# Side-chain substitutions in a minibinder against phosphoglycerate mutase

The starting design is a 71-residue minibinder that rests its first two helices against phosphoglycerate mutase from Pseudomonadota. All structures and outcomes here are computational predictions, plausible but not measured or verified by experiment.

Target sequence: MDLILWRHAEAEPGEPDRGRRLTSKGLKQAERIAAWLESRLPDTTRILVSPADRAQQTALALGRKFRTVDELAPGMGVAALLAAAGWPDSREPVLVVGHQPTLGEAAALLLSGEAASWPVKKGALWWLSTRTRGGTTVVTLKVAIGPDLV

Starting binder sequence: SEEDRVKQLEQALRWYEGLLKIAKNAKEREEALVYLLKKMKRILEQGPVSPEKLEEIFKKAVEIAEKYSKQ

Here is the predicted structure of the unmutated complex.
Amino acid sequence: MDLILWRHAEAEPGEPDRGRRLTSKGLKQAERIAAWLESRLPDTTRILVSPADRAQQTALALGRKFRTVDELAPGMGVAALLAAAGWPDSREPVLVVGHQPTLGEAAALLLSGEAASWPVKKGALWWLSTRTRGGTTVVTLKVAIGPDLV
Amino acid sequence: SEEDRVKQLEQALRWYEGLLKIAKNAKEREEALVYLLKKMKRILEQGPVSPEKLEEIFKKAVEIAEKYSKQ
């Protein structure tokens, strides 16, 4: 299974939190990562997006259909994320567009087995991949990349 | 094979414990348990596991749940 963790791009401050929109810089960040994904993200990928406006705007840069799922809303935990993604059993790649600290907590748990809050920068993505050998799921980091490098 | 299913059950317990370490409240602990139960159900639908091995897995699951019940 491939699991791609994509943090929403830079957003304006303000209230209500759920309605915060991307900055001009944030829109460009989303476009740069979306362009990088265009030739790399399989067409079969299940795309799951937080209901927050900033996550919706980030995902729109892909130009693909996606599902809005409450399990990825701000303040939701890692267990909800993993359940929504079908981890580790999805046959299709899964891309989630969500928030810190949940993405960094998921990355730390899945890659290291330890509870930690790893930094995931705004607009960055962390691409995890699995193989099952002898009943054990092995998790590797395929790439971690930010919009300033694409 | 049964050996593979037992290894998958043991890995599910490690995921469960990791989720409990991260959990910030009772709701997140409940979500972790629900994740474990759904994962175990899916594994056991794939084939049998001996009652002895299931008992060991269940004992570990209870120990993990109790370890984090007051955090």
């Amino acid at each position: 299974m491939d699991l791609i963790l994509w943090r929403h791009a830079e957003a304006e401050p303000g209230e209500p939190d759920r309605g915060r929109r991307l900055t001009s810089k944030g829109l460009k960040q989303a476009e740069r990562i979306a362009a990088w994904l265009e030739s790399r993200l399989p067409d079969t990928t299940r795309i799951l997006v937080s209901p927050a406006d900033r996550a919706q705007q980030t995902a729109l840069a892909l130009g693909r259909k996606f599902r809005t799922v409450d399990e990825l809303a701000p303040g939701m935990g890692v267990a909800a994320l993993l359940a929504a993604a079908g981890w580790p059993d999805s046959r299709e790649p899964v891309l989630v567009v969500g928030h810190q600290p949940t993405l960094g907590e998921a990355a730390a748990l899945l890659l290291s087995g330890e509870a930690a809050s790893w930094p995931v920068k705004k607009g960055a993505l962390w691409w995890l991949s699995t193989r099952t050998r002898g009943g054990t799921t092995v998790v590797t980091l395929k790439v971690a990349i930010g919009p300033d490098l694409v | 094979s049964e050996e593979d299913r037992v290894k998958q059950l043991e890995q599910a317990l490690r995921w469960y414990e990791g989720l409990l370490k991260i959990a910030k409240n009772a709701k997140e602990r409940e979500e972790a348990l629900v994740y474990l139960l759904k994962k175990m159900k899916r594994i056991l639908e794939q084939g049998p596991v001996s009652p002895e091995k299931l008992e060991e897995i269940f004992k570990k699951a209870v120990e993990i749940a109790e370890k984090y019940s007051k955090q």

Helix 1 of the binder begins with Asp4, Lys7 and Gln8 against the target's Gly134–Gly135 loop, and Gln11 hydrogen-bonds to the adjoining strand at Thr137. Further along, the binder's Trp15, Leu19, Lys21 and Ile22 cover a largely nonpolar target surface that includes Val78, Ala79, Trp87, Leu109, Leu110 and Ala115. Lys24, in the binder's connecting loop, forms a salt bridge with the target's Glu105. From helix 2, Tyr35 reaches the target's Leu82 and Trp87, while Lys39 and Arg42 pair with its Asp89.

Each trial makes one substitution in the binder and is compared with the template, meaning the best design up to that point.

## 1. Glutamate 28 to glutamine

Changing glutamate 28 to glutamine in helix 2 is favored by the calculation. Glu28 only grazes the target's loop residues Gly75 and Gly77, whereas Gln28 hydrogen-bonds to the Gly75 backbone and packs against Gly77. The amide is about the same size as the carboxylate but is neutral and can donate a hydrogen bond, which probably suits this exposed backbone. The Gln28 design becomes the template.

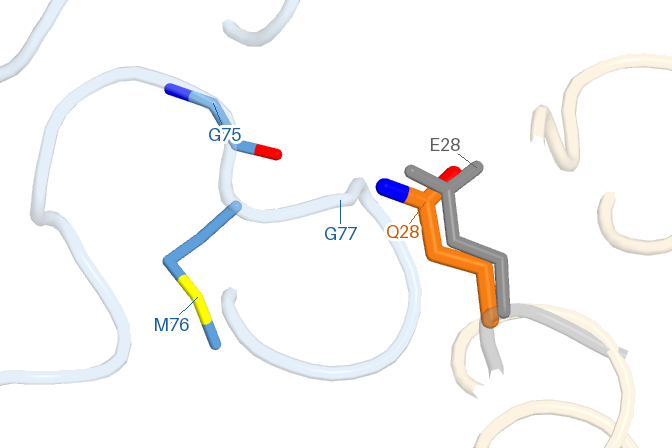
Glutamate 28 to glutamine beside the target's Gly75, Met76 and Gly77, with the old side chain in gray, the new one in orange and target residues in blue. Throughout, dashed lines are the polar contacts of just the one model drawn; the text goes by what most predictions agree on, which may be fewer bonds.

## 2. Lysine 7 to arginine

Changing lysine 7 to arginine in helix 1 leaves predicted binding essentially unchanged. Both side chains merely brush the target's Gly134 and Thr136. One long cation replaces another without finding a new partner, and the template keeps Lys7.

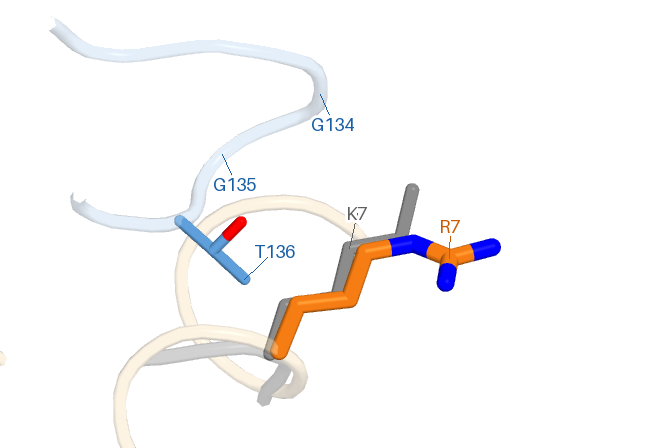
Lysine 7 to arginine near the target's Gly134, Gly135 and Thr136.

## 3. Glutamine 11 to serine

With glutamine 11 changed to serine, the binder is predicted to bind far worse. Gln11 extends from helix 1 to pack on the target's Thr136 and Thr137 and hydrogen-bond to the Thr137 backbone. Ser11 loses that bond and makes only glancing contact with Pro88, Gly135 and Thr137.

The rest of the helix also sits differently. Asp4 and Gln8 leave the target's Gly135 and Lys21 leaves its Ala115, although Trp15 and Leu19 gain contacts with target leucines. Serine seems too short to hold the helix against the strand, and Gln11 stays.

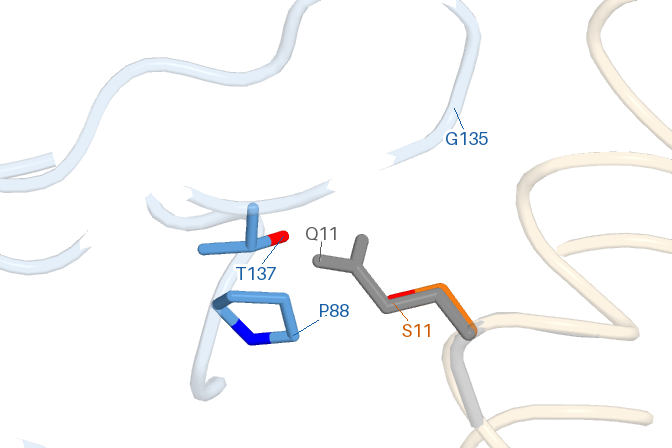
Glutamine 11 to serine, with the old binder laid onto the new pose beside the target's Pro88, Gly135 and Thr137.

## 4. Tryptophan 15 to glycine

The calculation strongly disfavors tryptophan 15 to glycine. In the template, the indole lies against the target's Trp87, Pro88 and Thr137, and without it the model cannot place the binder reliably. Glycine removes a broad nonpolar surface and is also a poor helix former, so both the interface and helix 1 may suffer. Trp15 is retained.

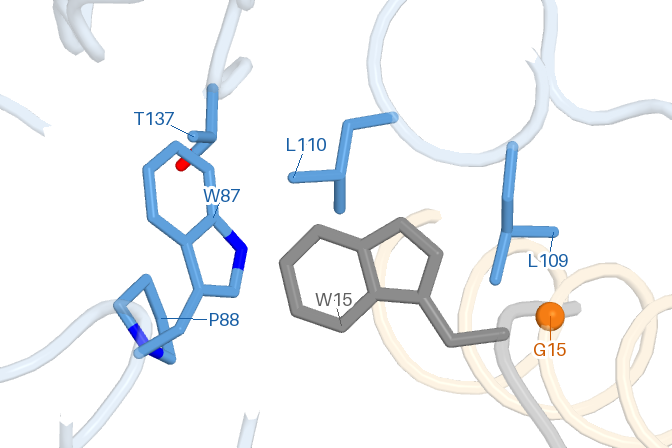
Tryptophan 15 to glycine among the target's Trp87, Pro88, Leu109, Leu110 and Thr137.

## 5. Glutamine 11 to arginine

Glutamine 11 to arginine also gives far worse predicted binding. The template's packing on the target's Thr136 and Thr137 and its backbone hydrogen bond give way to an uncertain placement of the whole binder. Arginine can donate hydrogen bonds, but it is longer and charged. Together with the serine result, this suggests that the strand calls for glutamine's particular reach and neutral amide, which the template keeps.

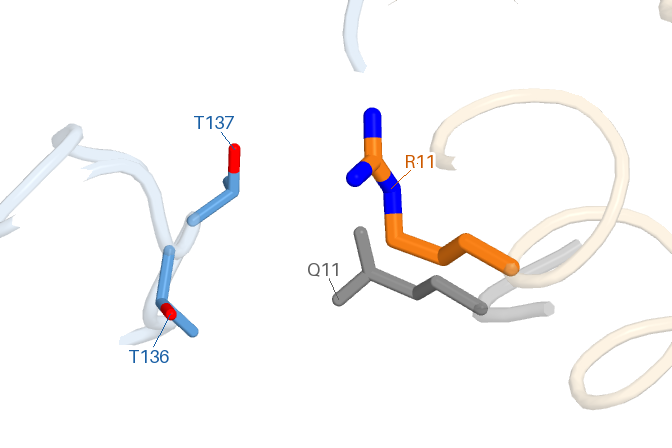
Glutamine 11 to arginine next to the target's Thr136 and Thr137.

## 6. Lysine 27 to isoleucine

Changing lysine 27 to isoleucine in helix 2 is heavily disfavored by the calculation. Lys27 has only a marginal contact with the target's Met76, and Ile27 has no consistent contact with the target. So small a difference does not explain so large an effect. The substitution is discarded.

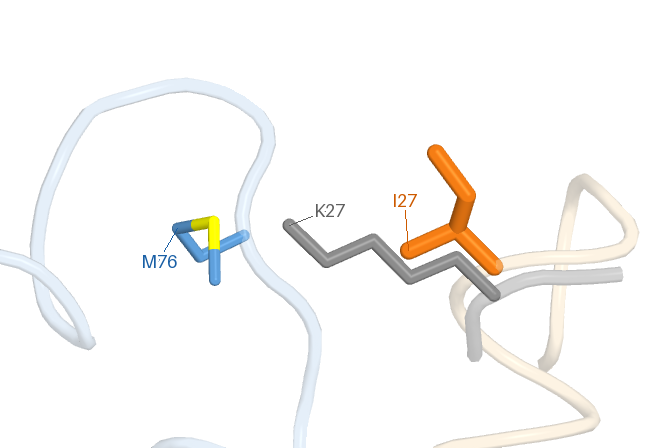
Lysine 27 to isoleucine near the target's Met76.

## 7. Leucine 19 to serine

For leucine 19 to serine, the calculation shows no clear preference. Leu19, in helix 1, packs against the target's Val78, Ala79 and Leu109, while Ser19 only skims these residues and Leu82. The binder's Trp15 gains a contact with the target's Leu110, which may offset some of the loss. Filling this nonpolar site appears to be optional, but the template keeps Leu19.

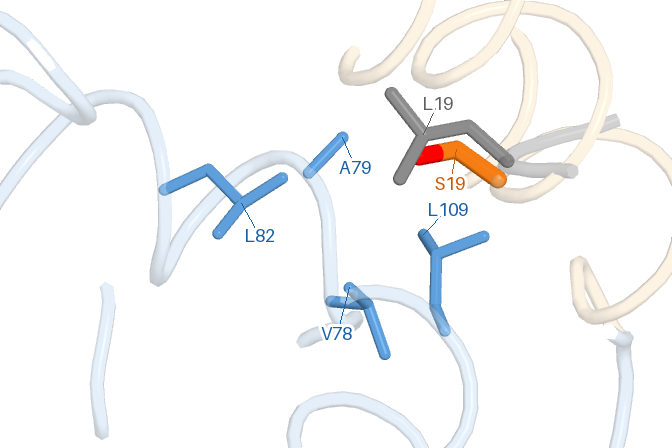
Leucine 19 to serine facing the target's Val78, Ala79, Leu82 and Leu109.

## 8. Lysine 24 to proline

The binder is predicted to bind worse after lysine 24 to proline, a substitution in the connecting loop. The salt bridge to the target's Glu105 disappears, Pro24 makes no lasting contact in its place, and the binder's Ile22 also loses its packing on Glu105. Hydrogen bonds gained from Lys7 to the target's Gly134 backbone and from Gln11 to its Thr137 do not make up the difference. The lost charge pair is a likely cause, though proline may also reshape the loop. Lys24 stays.

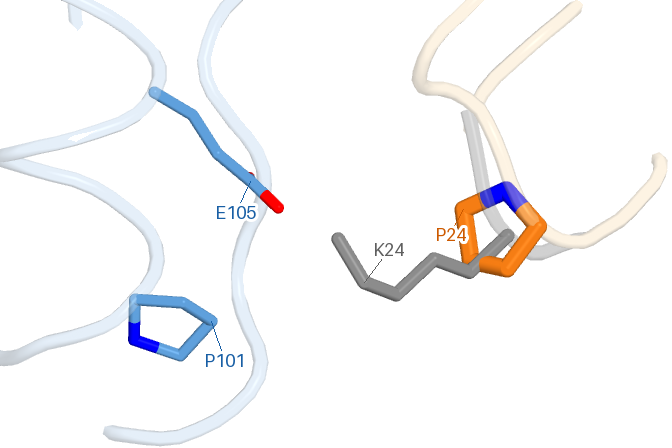
Lysine 24 to proline near the target's Pro101 and Glu105.

## 9. Tyrosine 35 to isoleucine

Tyrosine 35 to isoleucine in helix 2 is strongly disfavored by the calculation. Tyr35 packs on the target's Leu82 and hydrogen-bonds to the backbone of its Trp87, whereas Ile35 packs only on Ala79. Elsewhere, Ile22 separates from the target's Glu105 and Gln28 from its Gly77, while Lys7 gains contact with Gly135. Isoleucine supplies nonpolar surface but lacks the ring's reach and its hydroxyl, which probably both matter. The template retains Tyr35.

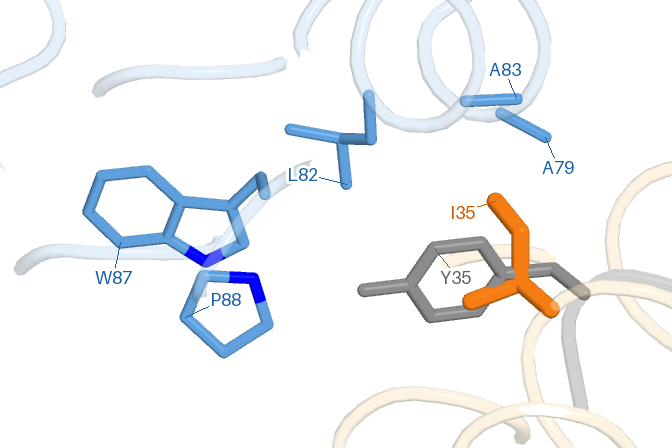
Tyrosine 35 to isoleucine beside the target's Ala79, Leu82, Ala83, Trp87 and Pro88.

## 10. Isoleucine 22 to alanine

Predicted binding is about the same with isoleucine 22 to alanine. Near the end of helix 1, Ile22 packs against the target's Val78, Glu105, Leu109 and Ala115, while Ala22 keeps only light contact with Glu105 and Ala115. Alanine's strong preference for helices may balance the lost packing. The substitution is not carried forward.

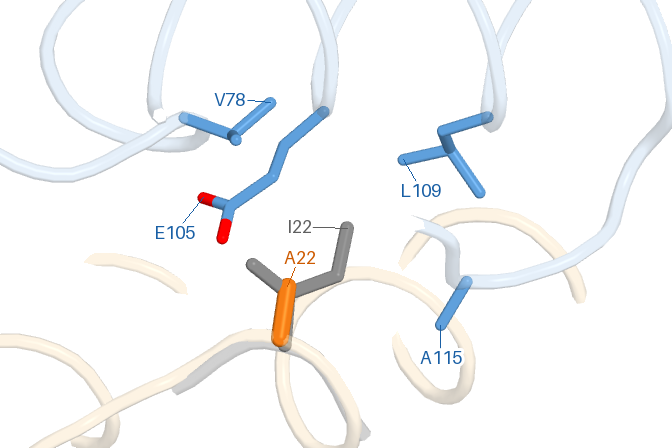
Isoleucine 22 to alanine among the target's Val78, Glu105, Leu109 and Ala115.

## 11. Isoleucine 22 to leucine

The calculation favors isoleucine 22 to leucine. Leu22 packs on the same target residues as Ile22, namely Val78, Glu105, Leu109 and Ala115, so no new partner explains the gain. Leucine branches farther from the backbone and is more comfortable in a helix. It may therefore combine alanine's helical preference with isoleucine's nonpolar bulk. The template now carries Leu22 along with Gln28.

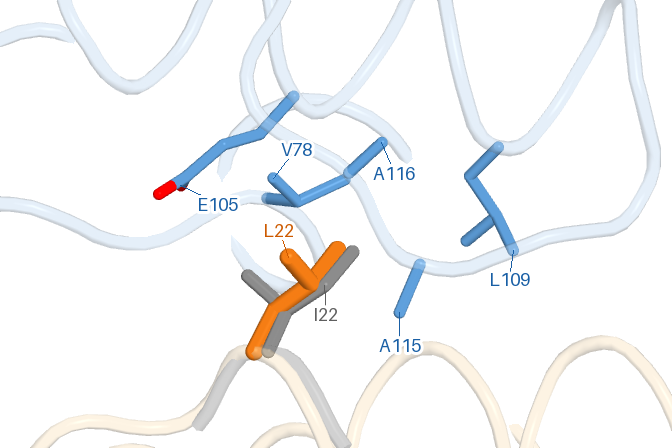
Isoleucine 22 to leucine among the target's Val78, Glu105, Leu109, Ala115 and Ala116.

## 12. Lysine 21 to glutamate

Lysine 21 to glutamate in helix 1 makes no appreciable difference to predicted binding. Either residue packs against the target's Ala115. That contact presumably uses the nonpolar stem of the side chain, leaving the sign of the charge unimportant. Lys21 remains.

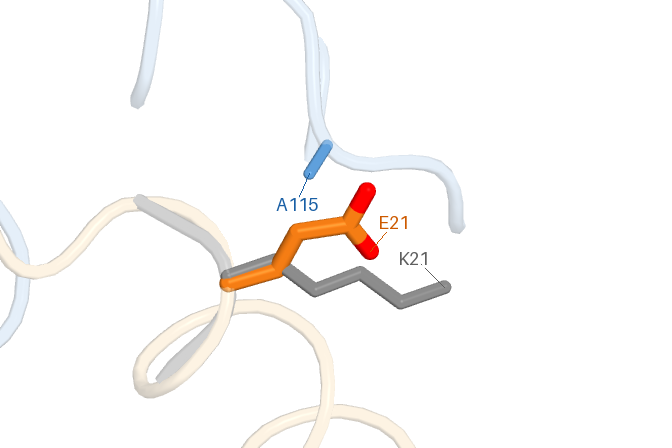
Lysine 21 to glutamate against the target's Ala115.

## 13. Leucine 19 to serine

Repeated with Leu22 in place, leucine 19 to serine is again neutral in the calculation. Firm packing on the target's Val78, Ala79 and Leu109 becomes light contact with those residues and Leu82. This time the binder's Leu22 also loses Val78 and Leu109, and Gln8 loses its hydrogen bond to the Gly135 backbone, while Lys27 gains packing on the target's Met76. The contacts do not show why these losses cost so little. The template is unchanged.

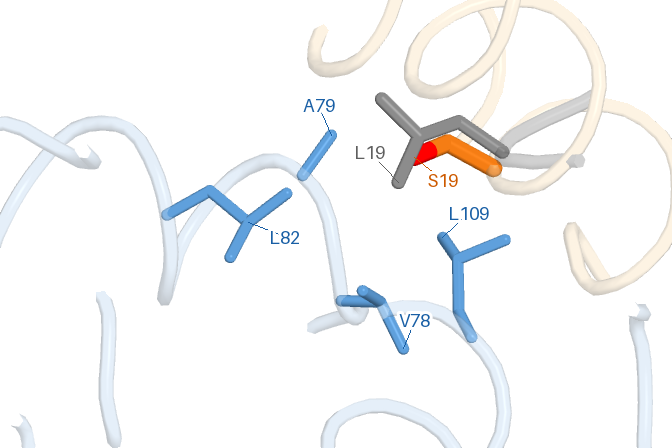
Leucine 19 to serine beside the target's Val78, Ala79, Leu82 and Leu109.

## 14. Glutamine 8 to leucine

Changing glutamine 8 to leucine in helix 1 makes predicted binding worse. Gln8 hydrogen-bonds to the backbone of the target's Gly135, and Leu8 instead packs on Thr132, Gly135 and Thr136. The binder's Asp4 and Lys7 gain packing on the target's glycine loop, but Leu22 loses Val78. Added packing seems a poor exchange for a hydrogen bond here, perhaps because leucine covers polar groups without satisfying them. Gln8 is kept.

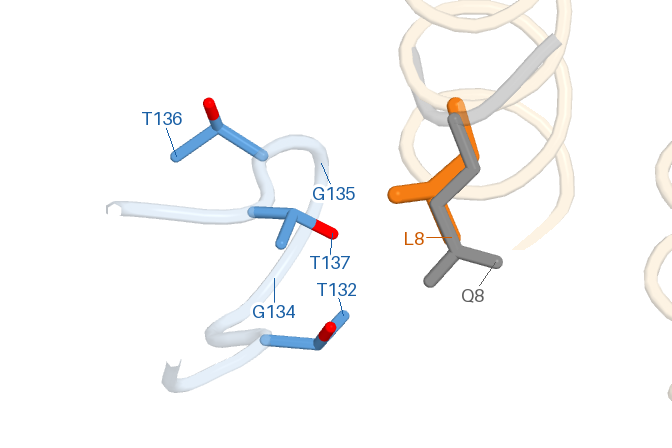
Glutamine 8 to leucine beside the target's Thr132, Gly134, Gly135, Thr136 and Thr137.

## 15. Leucine 19 to arginine

With leucine 19 changed to arginine, the design is predicted to bind far worse. Leu19 sits against the target's Val78, Ala79 and Leu109, and the Arg19 variant has no dependable bound arrangement. Since serine is tolerated, the loss of leucine alone is an unlikely cause. More probably, this nonpolar site cannot accommodate a long, charged side chain. Leu19 stays.

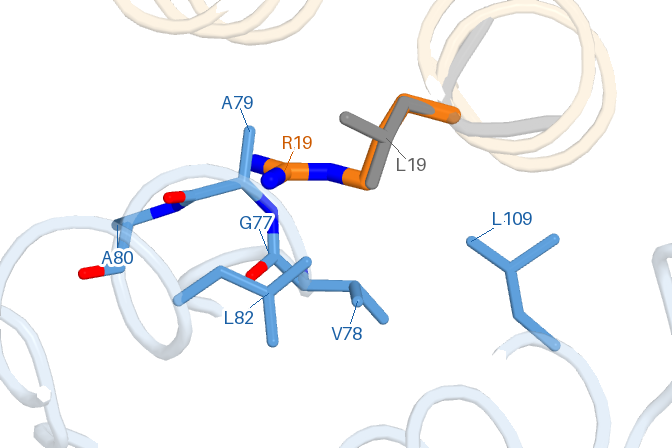
Leucine 19 to arginine, with the variant laid onto the earlier design's pose near the target's Val78, Ala79, Leu82 and Leu109.

## 16. Lysine 7 to glutamine

Lysine 7 to glutamine is neither favored nor disfavored by the calculation. Where Lys7 grazes the target's Gly134 and Thr136, Gln7 packs on Gly135 and hydrogen-bonds to its backbone. The binder's Gln8, however, loses its own bond to that backbone, so the interaction appears simply to pass between neighbors. The template keeps Lys7.

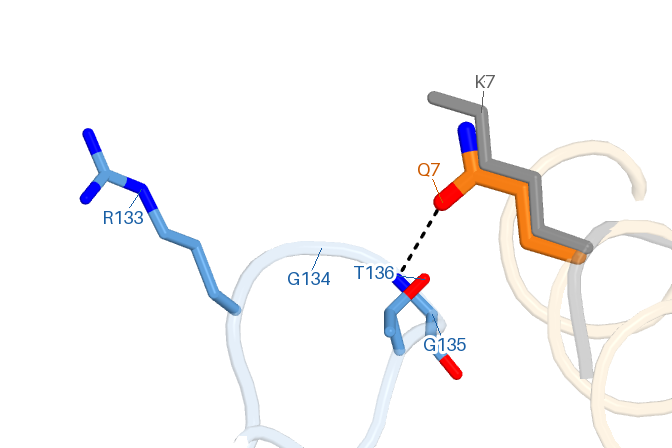
Lysine 7 to glutamine beside the target's Arg133, Gly134, Gly135 and Thr136.

## The best design and what the target asks of a binder

The best design carries glutamate 28 to glutamine and isoleucine 22 to leucine. It is predicted to bind far better than the starting design, and its interface is modelled with confidence.

Final binder sequence: SEEDRVKQLEQALRWYEGLLKLAKNAKQREEALVYLLKKMKRILEQGPVSPEKLEEIFKKAVEIAEKYSKQ

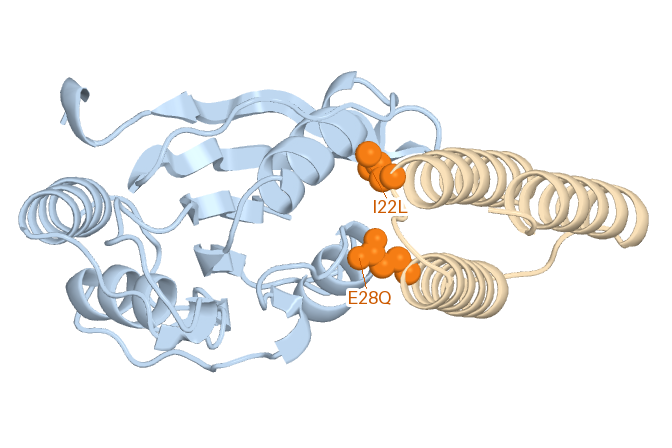
The whole final complex, with the target in pale blue, the binder in pale orange and the side chains that differ from the start as orange spheres.

The predictions favor a binder that combines aromatic packing with hydrogen bonds to exposed target backbone. Trp15 covers the target's Trp87 and Pro88, and Tyr35 both packs on Leu82 and Ala83 and bonds to the Trp87 backbone. Glutamines at binder positions 8, 11 and 28 provide neutral amides for the backbones of the target's Gly135, Thr137 and Gly75, respectively.

Over the target's Val78 and Leu109, leucine is the preferred residue of those tried at position 22, while position 19 accepts leucine or serine. Lys24 supplies a positive partner for the target's Glu105. Lys39 and Arg42 do the same for Asp89, though their contribution is untested. Positions 7 and 21 tolerate the polar and charged alternatives tried.

The calculation argues against removing the aromatic rings at 15 and 35, shortening or charging Gln11, and making Gln8 nonpolar. It also disfavors arginine at 19, proline at 24 and, for reasons the contacts leave open, isoleucine at 27.